A binder for this site on a bacterial cyclophilin-like domain-containing protein faces a mixed chemical problem. Aromatic rings on the strands and loops offer surface to bury, but they lie among charged side chains and exposed backbone groups, which need polar partners once water is displaced.

Target sequence: MYRRAFLCLTLLAFGWAGPMQAEPSAAKDTTAMTKIRVILPDATLTATLDNSAAGRSFAALLPMDLTLNDYHGIEKISDLPGKLDTTGAPRAYKPETGDITLYAPWGNLAIFIKPFSSAAGLVRLGTFDGAIAPLQKSGALSARFELAE

Starting minibinder, 92 residues: FEELFSKLNKIPKKFWKLIQNPNISPEELEEALEEAIENVNSLLERLKERLAEEEDPEEREEVTMRIESAEVRFELDKEEARKRIEELRAQQ

Predicted structure:
């Protein structure tokens, strides 16, 4: 007699498994790193953007074509076609060779081809994956920035 | 502080664009350099005066860091302008 009653209890096990899961992994999280290509006249480089508000807002501008100009032989700089979201960025950053940054006070992209002292308002966006010798040429460089995927 | 820093960012940015202008005369660039020095020094003085009145240690440290960063960049820009003025005059 009770064996038929426990078959009704199996109904409790299936009703809540799927739709009740507030699974954090079901929503796309923001920890994924974005890969980009930077296409120069004589080379194609790759870089990895930080998983930050600034890195994501930079990725949202892509694809874009920029002219990279020298700034004191330390940086390659360009204006950007839009503003970046710097929410949560540190107040200053010490750049290393290969860093892709925003200089927030001027609102420009700054790619470091040499290290420099810590600067207030410098926000790292990402870094090149490897050697950057093609960027270290003196003079203006045409560059196409695009998502790598 | 933010209003003064906004002006301190704009003047050196405009000055850098003048340094890079292919059609600028050495006389125009020298006048721009003198004006930029005057305006930036005035803004830095006002910032330092207000900093002297600030009692919050974290705010004092932040403002000090921003002033020093701006000074370092402007020194580089002035050096570039002086070199460019010499180059332009040698072409006359």
């Amino acid at each position: 007699m009770y064996r038929r009653a426990f078959l009704c209890l199996t109904l409790l096990a299936f009703g809540w498994a799927g739709p009740m899961q507030a699974e954090p992994s079901a929503a796309k999280d923001t920890t994924a790193m974005t890969k980009i290509r930077v296409i120069l006249p004589d080379a194609t480089l790759t870089a990895t953007l930080d998983n930050s508000a600034a890195g994501r807002s930079f990725a949202a501008l892509l694809p874009m074509d920029l002219t990279l100009n020298d700034y004191h032989g330390i940086e390659k700089i360009s204006d950007l076609p839009g503003k970046l979201d710097t929410t949560g960025a540190p107040r200053a950053y010490k750049p290393e060779t290969g860093d892709i940054t925003l200089y927030a006070p001027w609102g420009n992209l700054a790619i470091f081809i040499k290290p420099f002292s810590s600067a207030a308002g410098l926000v790292r966006l990402g870094t090149f994956d490897g050697a950057i010798a093609p960027l270290q040429k003196s003079g203006a460089l045409s560059a196409r920035f695009e998502l790598a995927e | 502080f933010e209003e003064l820093f906004s002006k301190l960012n704009k003047i050196p940015k405009k000055f850098w664009k003048l340094i890079q202008n292919p059609n600028i005369s050495p006389e125009e660039l020298e006048e721009a350099l003198e004006e930029a020095i005057e305006n930036v020094n005035s803004l830095l003085e006002r910032l330092k005066e207000r900093l002297a009145e600030e009692e919050d240690p974290e705010e004092r440290e932040e403002v000090t860091m921003r002033i020093e960063s701006a000074e370092v960049r402007f020194e580089l820009d002035k050096e570039e302008a002086r070199k460019r003025i010499e180059e332009l005059r040698a072409q006359q």

Binder helix 1 lies against target Pro105 and Trp106, while helix 3 runs from target Arg91 past Ala120 and Phe116. Both helices reach target Tyr71 and His72. All structures here are computed, and the effect of each change is inferred from those predictions rather than measured. Each design is made from the template, meaning the best design so far.

## Design 1: L76M

Once L76M is made, the binder is predicted to grip the target more tightly than the starting design does. Leu76, on binder helix 3, rests against target His72 and Phe116, and methionine keeps both partners. Its longer, unbranched side chain may adapt better to the two rings. Met76 is carried forward.

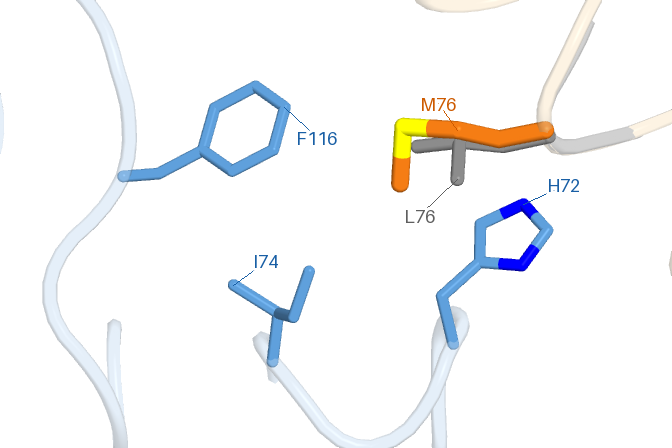
L76M, with the old side chain in gray, the new one in orange, and target His72, Ile74 and Phe116 in blue. The close-ups each come from a single predicted structure, whose polar contacts are dashed; the text follows the consensus of the predictions, so the two can differ.

## Design 2: E58D

Against the template, the E58D variant roughly ties on predicted affinity. Glu58 on binder helix 3 only grazes target Arg91, as does the shorter aspartate. Keeping the charge at such a marginal contact probably alters little, and the template stays.

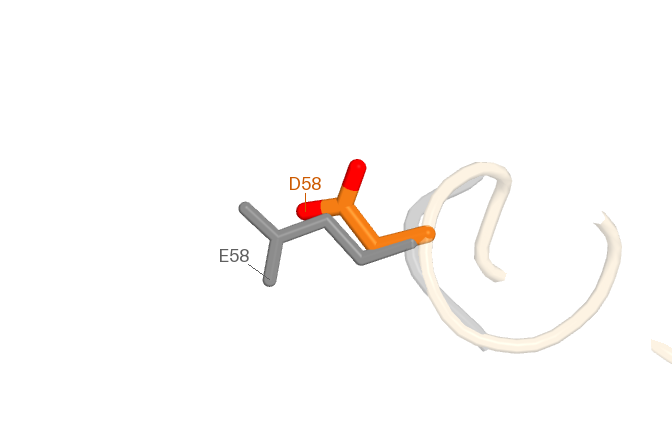
E58D, with no target residue near enough to be drawn.

## Design 3: R73Y

R73Y seems about binding-neutral in the prediction. Arg73 on binder helix 3 forms a salt bridge with target Glu75, and both packs against and hydrogen-bonds to target Tyr71 and Tyr103. Tyrosine gives up the polar bonds but keeps the packing and extends it to target Phe116 and Ala119. The added ring contact may offset what is lost. The template keeps Arg73.

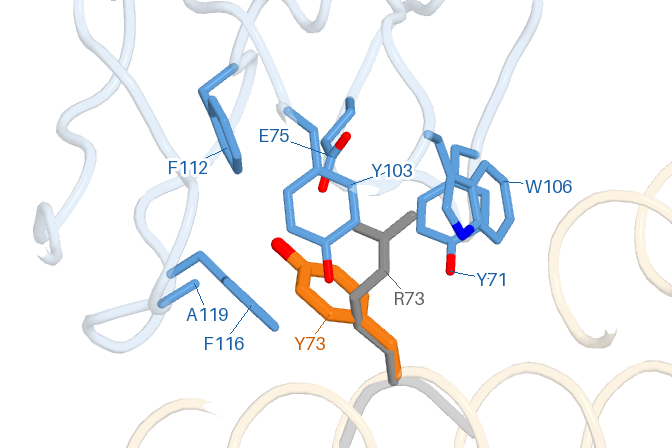
R73Y among target residues including Tyr71, Glu75, Tyr103, Phe116 and Ala119.

## Design 4: E80Q

E80Q is expected to weaken binding. Glu80 on binder helix 3 lies against target His72, and glutamine holds that contact while adding a hydrogen bond to it. The contacts alone do not explain the loss, though the negative charge may be worth more beside this histidine than a neutral hydrogen bond. Glu80 stays.

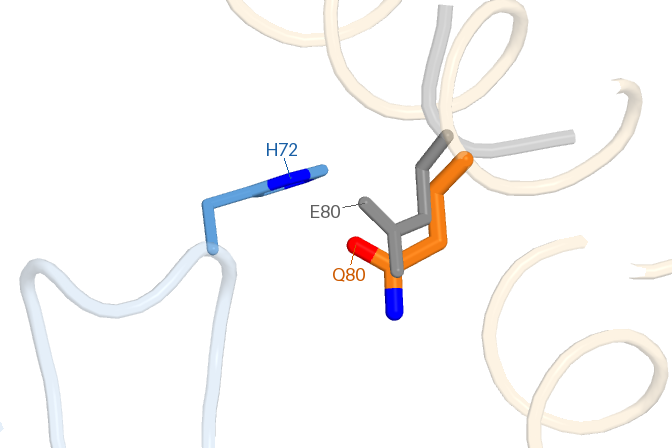
E80Q beside target His72.

## Design 5: N9S and M65L

With N9S and M65L made, the modelled grip is looser than the template's. On binder helix 1, Ser9 touches target Pro105 as asparagine does and adds a hydrogen bond to its backbone. On helix 3, the template's Met65 leans on target Arg91, whereas leucine meets target Ala120 instead. Either change could be responsible, and neither is kept.

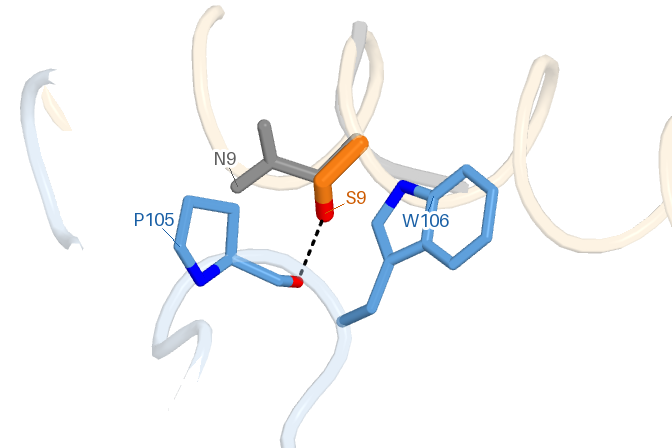
N9S next to target Pro105 and Trp106.

## Design 6: P12W and S69I

Against the template, the variant with P12W and S69I loses heavily on predicted affinity. Pro12 on binder helix 1 hardly reaches target Trp106; tryptophan packs against it, and binder Asn9 now does too. On helix 3, Ile69 contacts target Ala119 and Ala120 but lacks serine's hydrogen bond to the Ala120 backbone. Binder Arg73 also loses its bond to target Tyr103.

Covering a backbone group without a polar partner may be costly, as may the bulk of tryptophan, but the pair cannot be separated. Both changes are dropped.

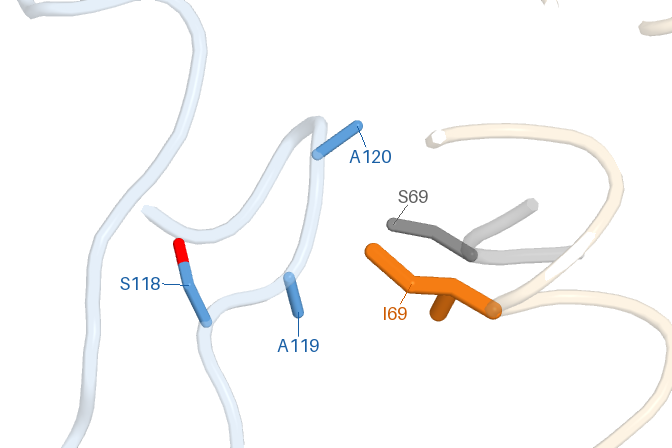
S69I beside target Ser118, Ala119 and Ala120.

## Design 7: E58T and E61Q

Taken together, E58T and E61Q seem to make little difference to computed binding. Both glutamates on binder helix 3 merely brush target Arg91, and neither replacement holds a lasting contact. These two charges appear peripheral, and the template is unchanged.

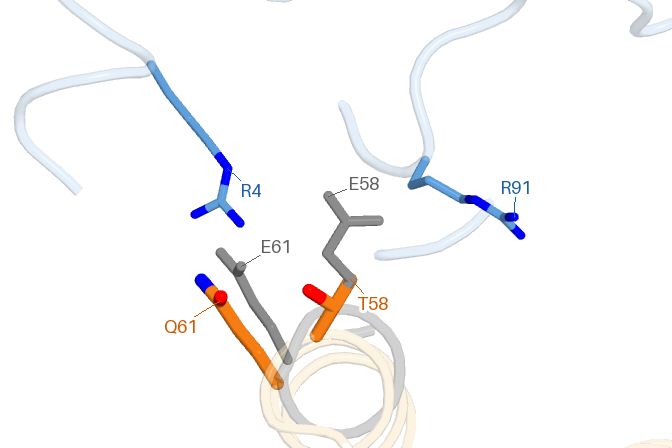
E58T and E61Q with target Arg4 and Arg91.

## Design 8: W16V and E80N

W16V with E80N is expected to weaken binding greatly. Trp16 on binder helix 1 spans target Tyr71, His72 and Trp106, while the much smaller valine no longer reaches His72. Binder Asn80 still touches that histidine, without glutamate's charge.

Other contacts shift as well. Binder Pro12 and Met65 gain packing on target Trp106 and Ala120 respectively, and binder Gln20 bonds to the backbone of target Asp70. Binder Arg66 leaves Ala120, and Arg73 loses its hydrogen bond to target Tyr71. Removing the large ring plausibly hurts, but E80Q suggests that the lost charge could contribute too. Neither change is retained.

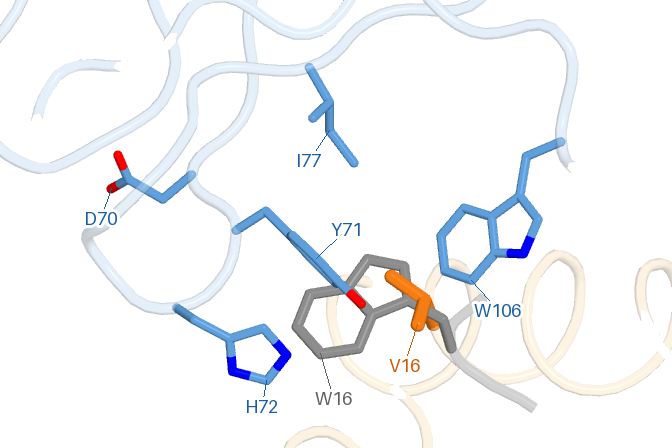
W16V facing target Asp70, Tyr71, His72, Ile77 and Trp106.

## Design 9: N9S and K13L

Once N9S and K13L are made, the binder is predicted to hold the target far more loosely. In the template's helix 1, Asn9 touches target Pro105, and Lys13 lies along target Trp106 while hydrogen-bonding to its backbone. The variant cannot be placed reliably on the target, so its contacts are unknown. Leucine's side chain cannot donate that bond, a possible cause, although N9S also appears in an earlier losing pair. The template stands.

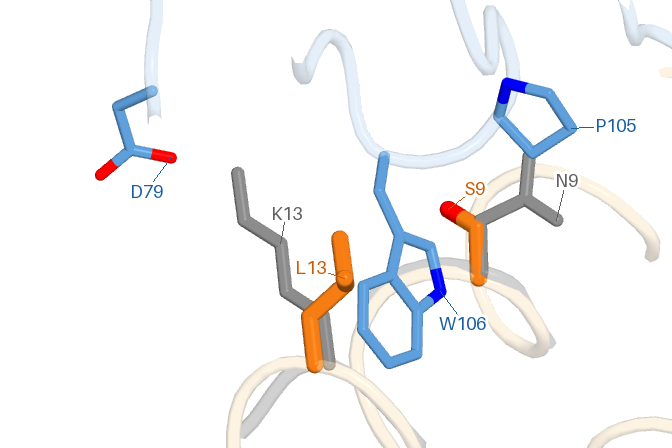
K13L and N9S, with the variant laid onto the earlier design's pose, near target Asp79, Pro105 and Trp106.

## Design 10: D77S

The D77S variant falls far behind the template on predicted affinity. Asp77 on binder helix 3 hydrogen-bonds to target Tyr71 and His72 and packs against Tyr71; serine keeps only the bond to Tyr71. Binder Trp16 trades target His72 for Ile77, and binder Pro12 settles on target Trp106. Binder Arg73 loses its bonds to target Tyr71 and Tyr103, reaching Tyr71 through its own backbone instead.

Since a single change does all this, the carboxylate probably helps position its neighbours as well as bridging the two rings. Asp77 stays.

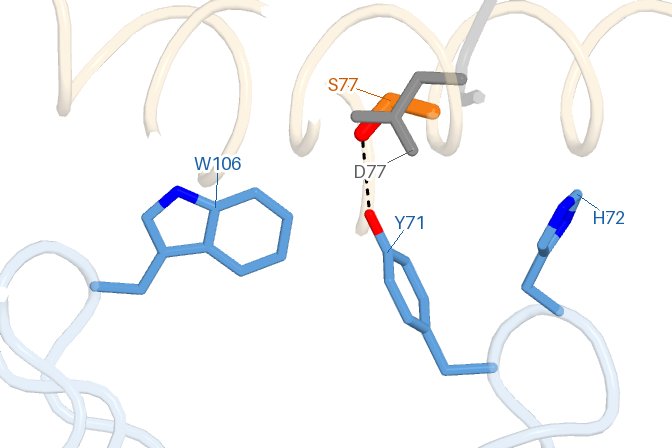
D77S with target Tyr71, His72 and Trp106.

## Design 11: K13R

K13R seems to hurt binding in the model. Arginine on binder helix 1 preserves lysine's packing and backbone hydrogen bond at target Trp106, and adds a salt bridge to target Asp79. These contacts do not account for the loss; perhaps the broad guanidinium group fits less comfortably than a compact amine. Lys13 is retained.

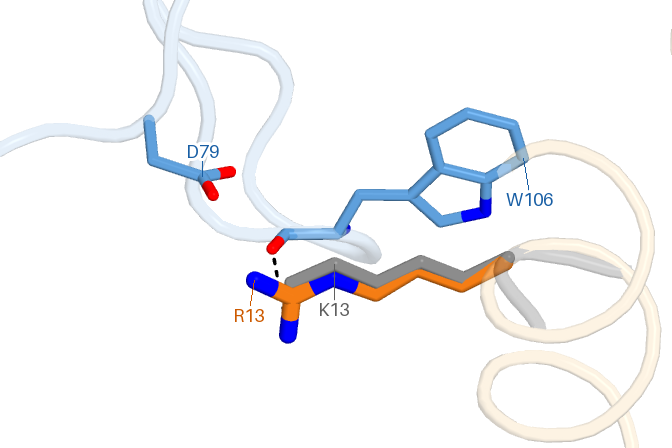
K13R near target Asp79 and Trp106.

## Design 12: M65N and R73E

M65N with R73E is expected to weaken binding sharply. In the template's helix 3, Met65 rests on target Arg91, and Arg73 engages target Tyr71, Tyr103 and Glu75. No trustworthy bound arrangement emerges for the variant. Repulsion between the new glutamate and target Glu75 is a reasonable guess, but losing methionine's nonpolar surface may also matter. Both changes are discarded.

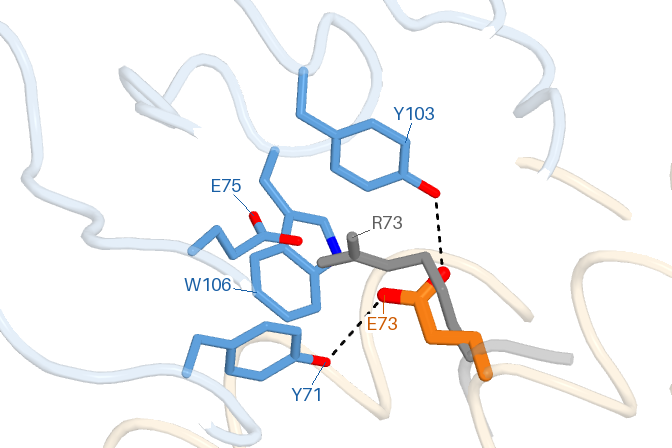
R73E with target Tyr71, Glu75, Tyr103 and Trp106.

## Design 13: P12L and S69T

With P12L and S69T in place, the predicted grip is tighter than the template's. Leu12 on binder helix 1 packs against target Trp106, which proline only skims. Thr69 on helix 3 keeps the hydrogen bond to the backbone of target Ala120, while its packing moves from that residue to target Tyr103 and Ala119. Binder Arg73 gives up its hydrogen bond to target Tyr71.

Threonine is branched like the isoleucine tried earlier but retains a hydroxyl, which may let it add packing without stranding the backbone. Neither change is tested alone, and both enter the template.

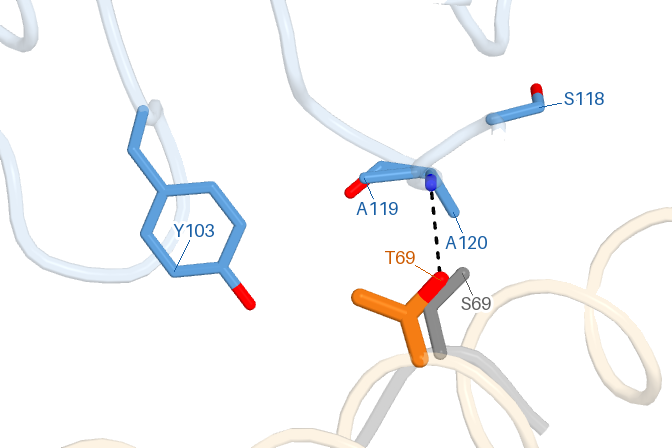
S69T among target Tyr103, Ser118, Ala119 and Ala120.

## Design 14: R66V

Against the new template, the R66V variant loses on predicted affinity. Both side chains touch target Ala120 from binder helix 3, so the contact losses lie elsewhere. Binder Glu58 loses its backbone hydrogen bond to target Arg91, binder Met65 leaves the same residue, and binder Val72 leaves target Phe116. Valine, short and poorly suited to helices, may alter how this helix sits. Arg66 stays.

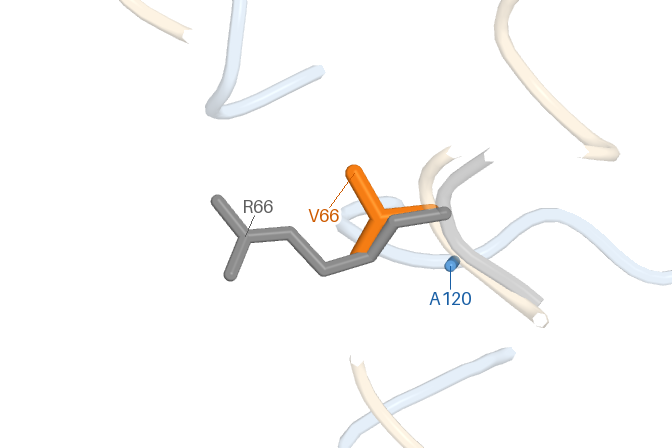
R66V beside target Ala120.

## Design 15: E61D and E62Q

E61D with E62Q looks roughly neutral for modelled binding. On binder helix 3, position 61 has no stable target contact with either side chain, and Gln62 lies against target Arg91 as glutamate does. Binder Met65 loses its contact with Arg91 at no evident cost, suggesting a tolerant edge of the interface. The template is unchanged.

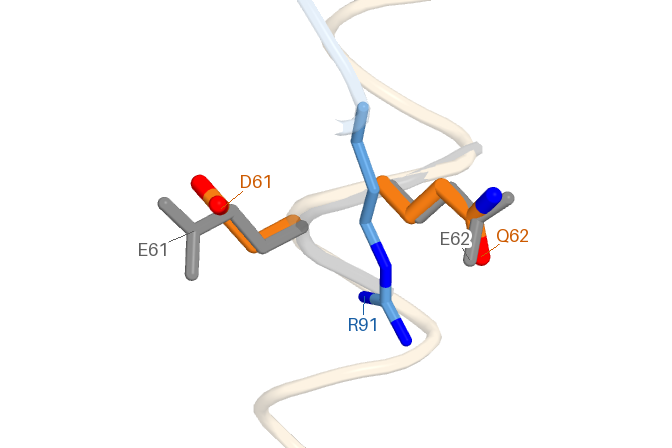
E62Q and E61D with target Arg91.

## Design 16: K13M

K13M is expected to weaken binding. In this template, Lys13 on helix 1 has a salt bridge to target Asp79 as well as its packing and backbone hydrogen bond at target Trp106. Methionine preserves only the packing. Binder Met65 also leaves target Arg91, and binder Arg73 loses its bond to target Tyr103. A similar chain without the amine appears insufficient, so Lys13 stays.

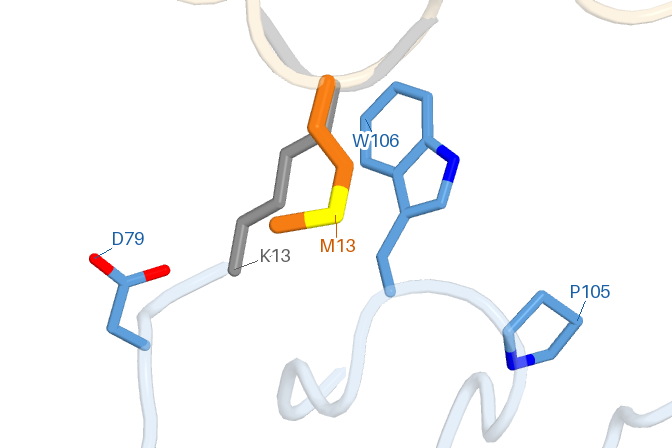
K13M near target Asp79, Pro105 and Trp106.

## The resulting binder

The best design overall is design 13, which carries P12L, S69T and L76M. It is predicted to bind far better than the start, and its interface is modelled with confidence.

Final sequence: FEELFSKLNKILKKFWKLIQNPNISPEELEEALEEAIENVNSLLERLKERLAEEEDPEEREEVTMRIETAEVRFEMDKEEARKRIEELRAQQ

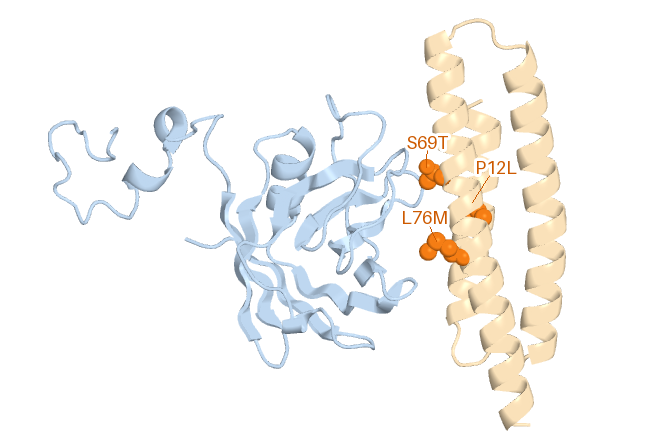
The whole final complex, with the target in pale blue, the binder in pale orange and side chains that differ from the start as orange spheres.

## What the target wants

On binder helix 3, the predictions favor Asp77 bridging target Tyr71 and His72, flexible Met76 against target His72 and Phe116, and an acidic Glu80. Binder Arg73 pairs with target Glu75 beside the tyrosines, although tyrosine serves about as well. Arginine is preferred to valine at binder position 66, while positions 58, 61 and 62 tolerate the polar changes tried.

On binder helix 1, they favor lysine at 13, reaching target Asp79 and the Trp106 backbone. Paired changes support, less directly, a broad Trp16 across the target's aromatic cluster and the retention of binder Asn9 and Met65. They also support a medium-sized nonpolar side chain at 12 together with a small hydroxyl-bearing one at 69.

The predictions argue against trimming binder Asp77 to serine, neutralizing Glu80, or replacing Lys13, even with arginine. An acid at 73 and the combination of Trp12 with Ile69 also look unfavorable. An extra hydrogen bond or salt bridge does not ensure better predicted binding; the favored changes refine nonpolar packing while preserving the bonds to the target's backbone and to its Tyr71 and His72 from binder Asp77.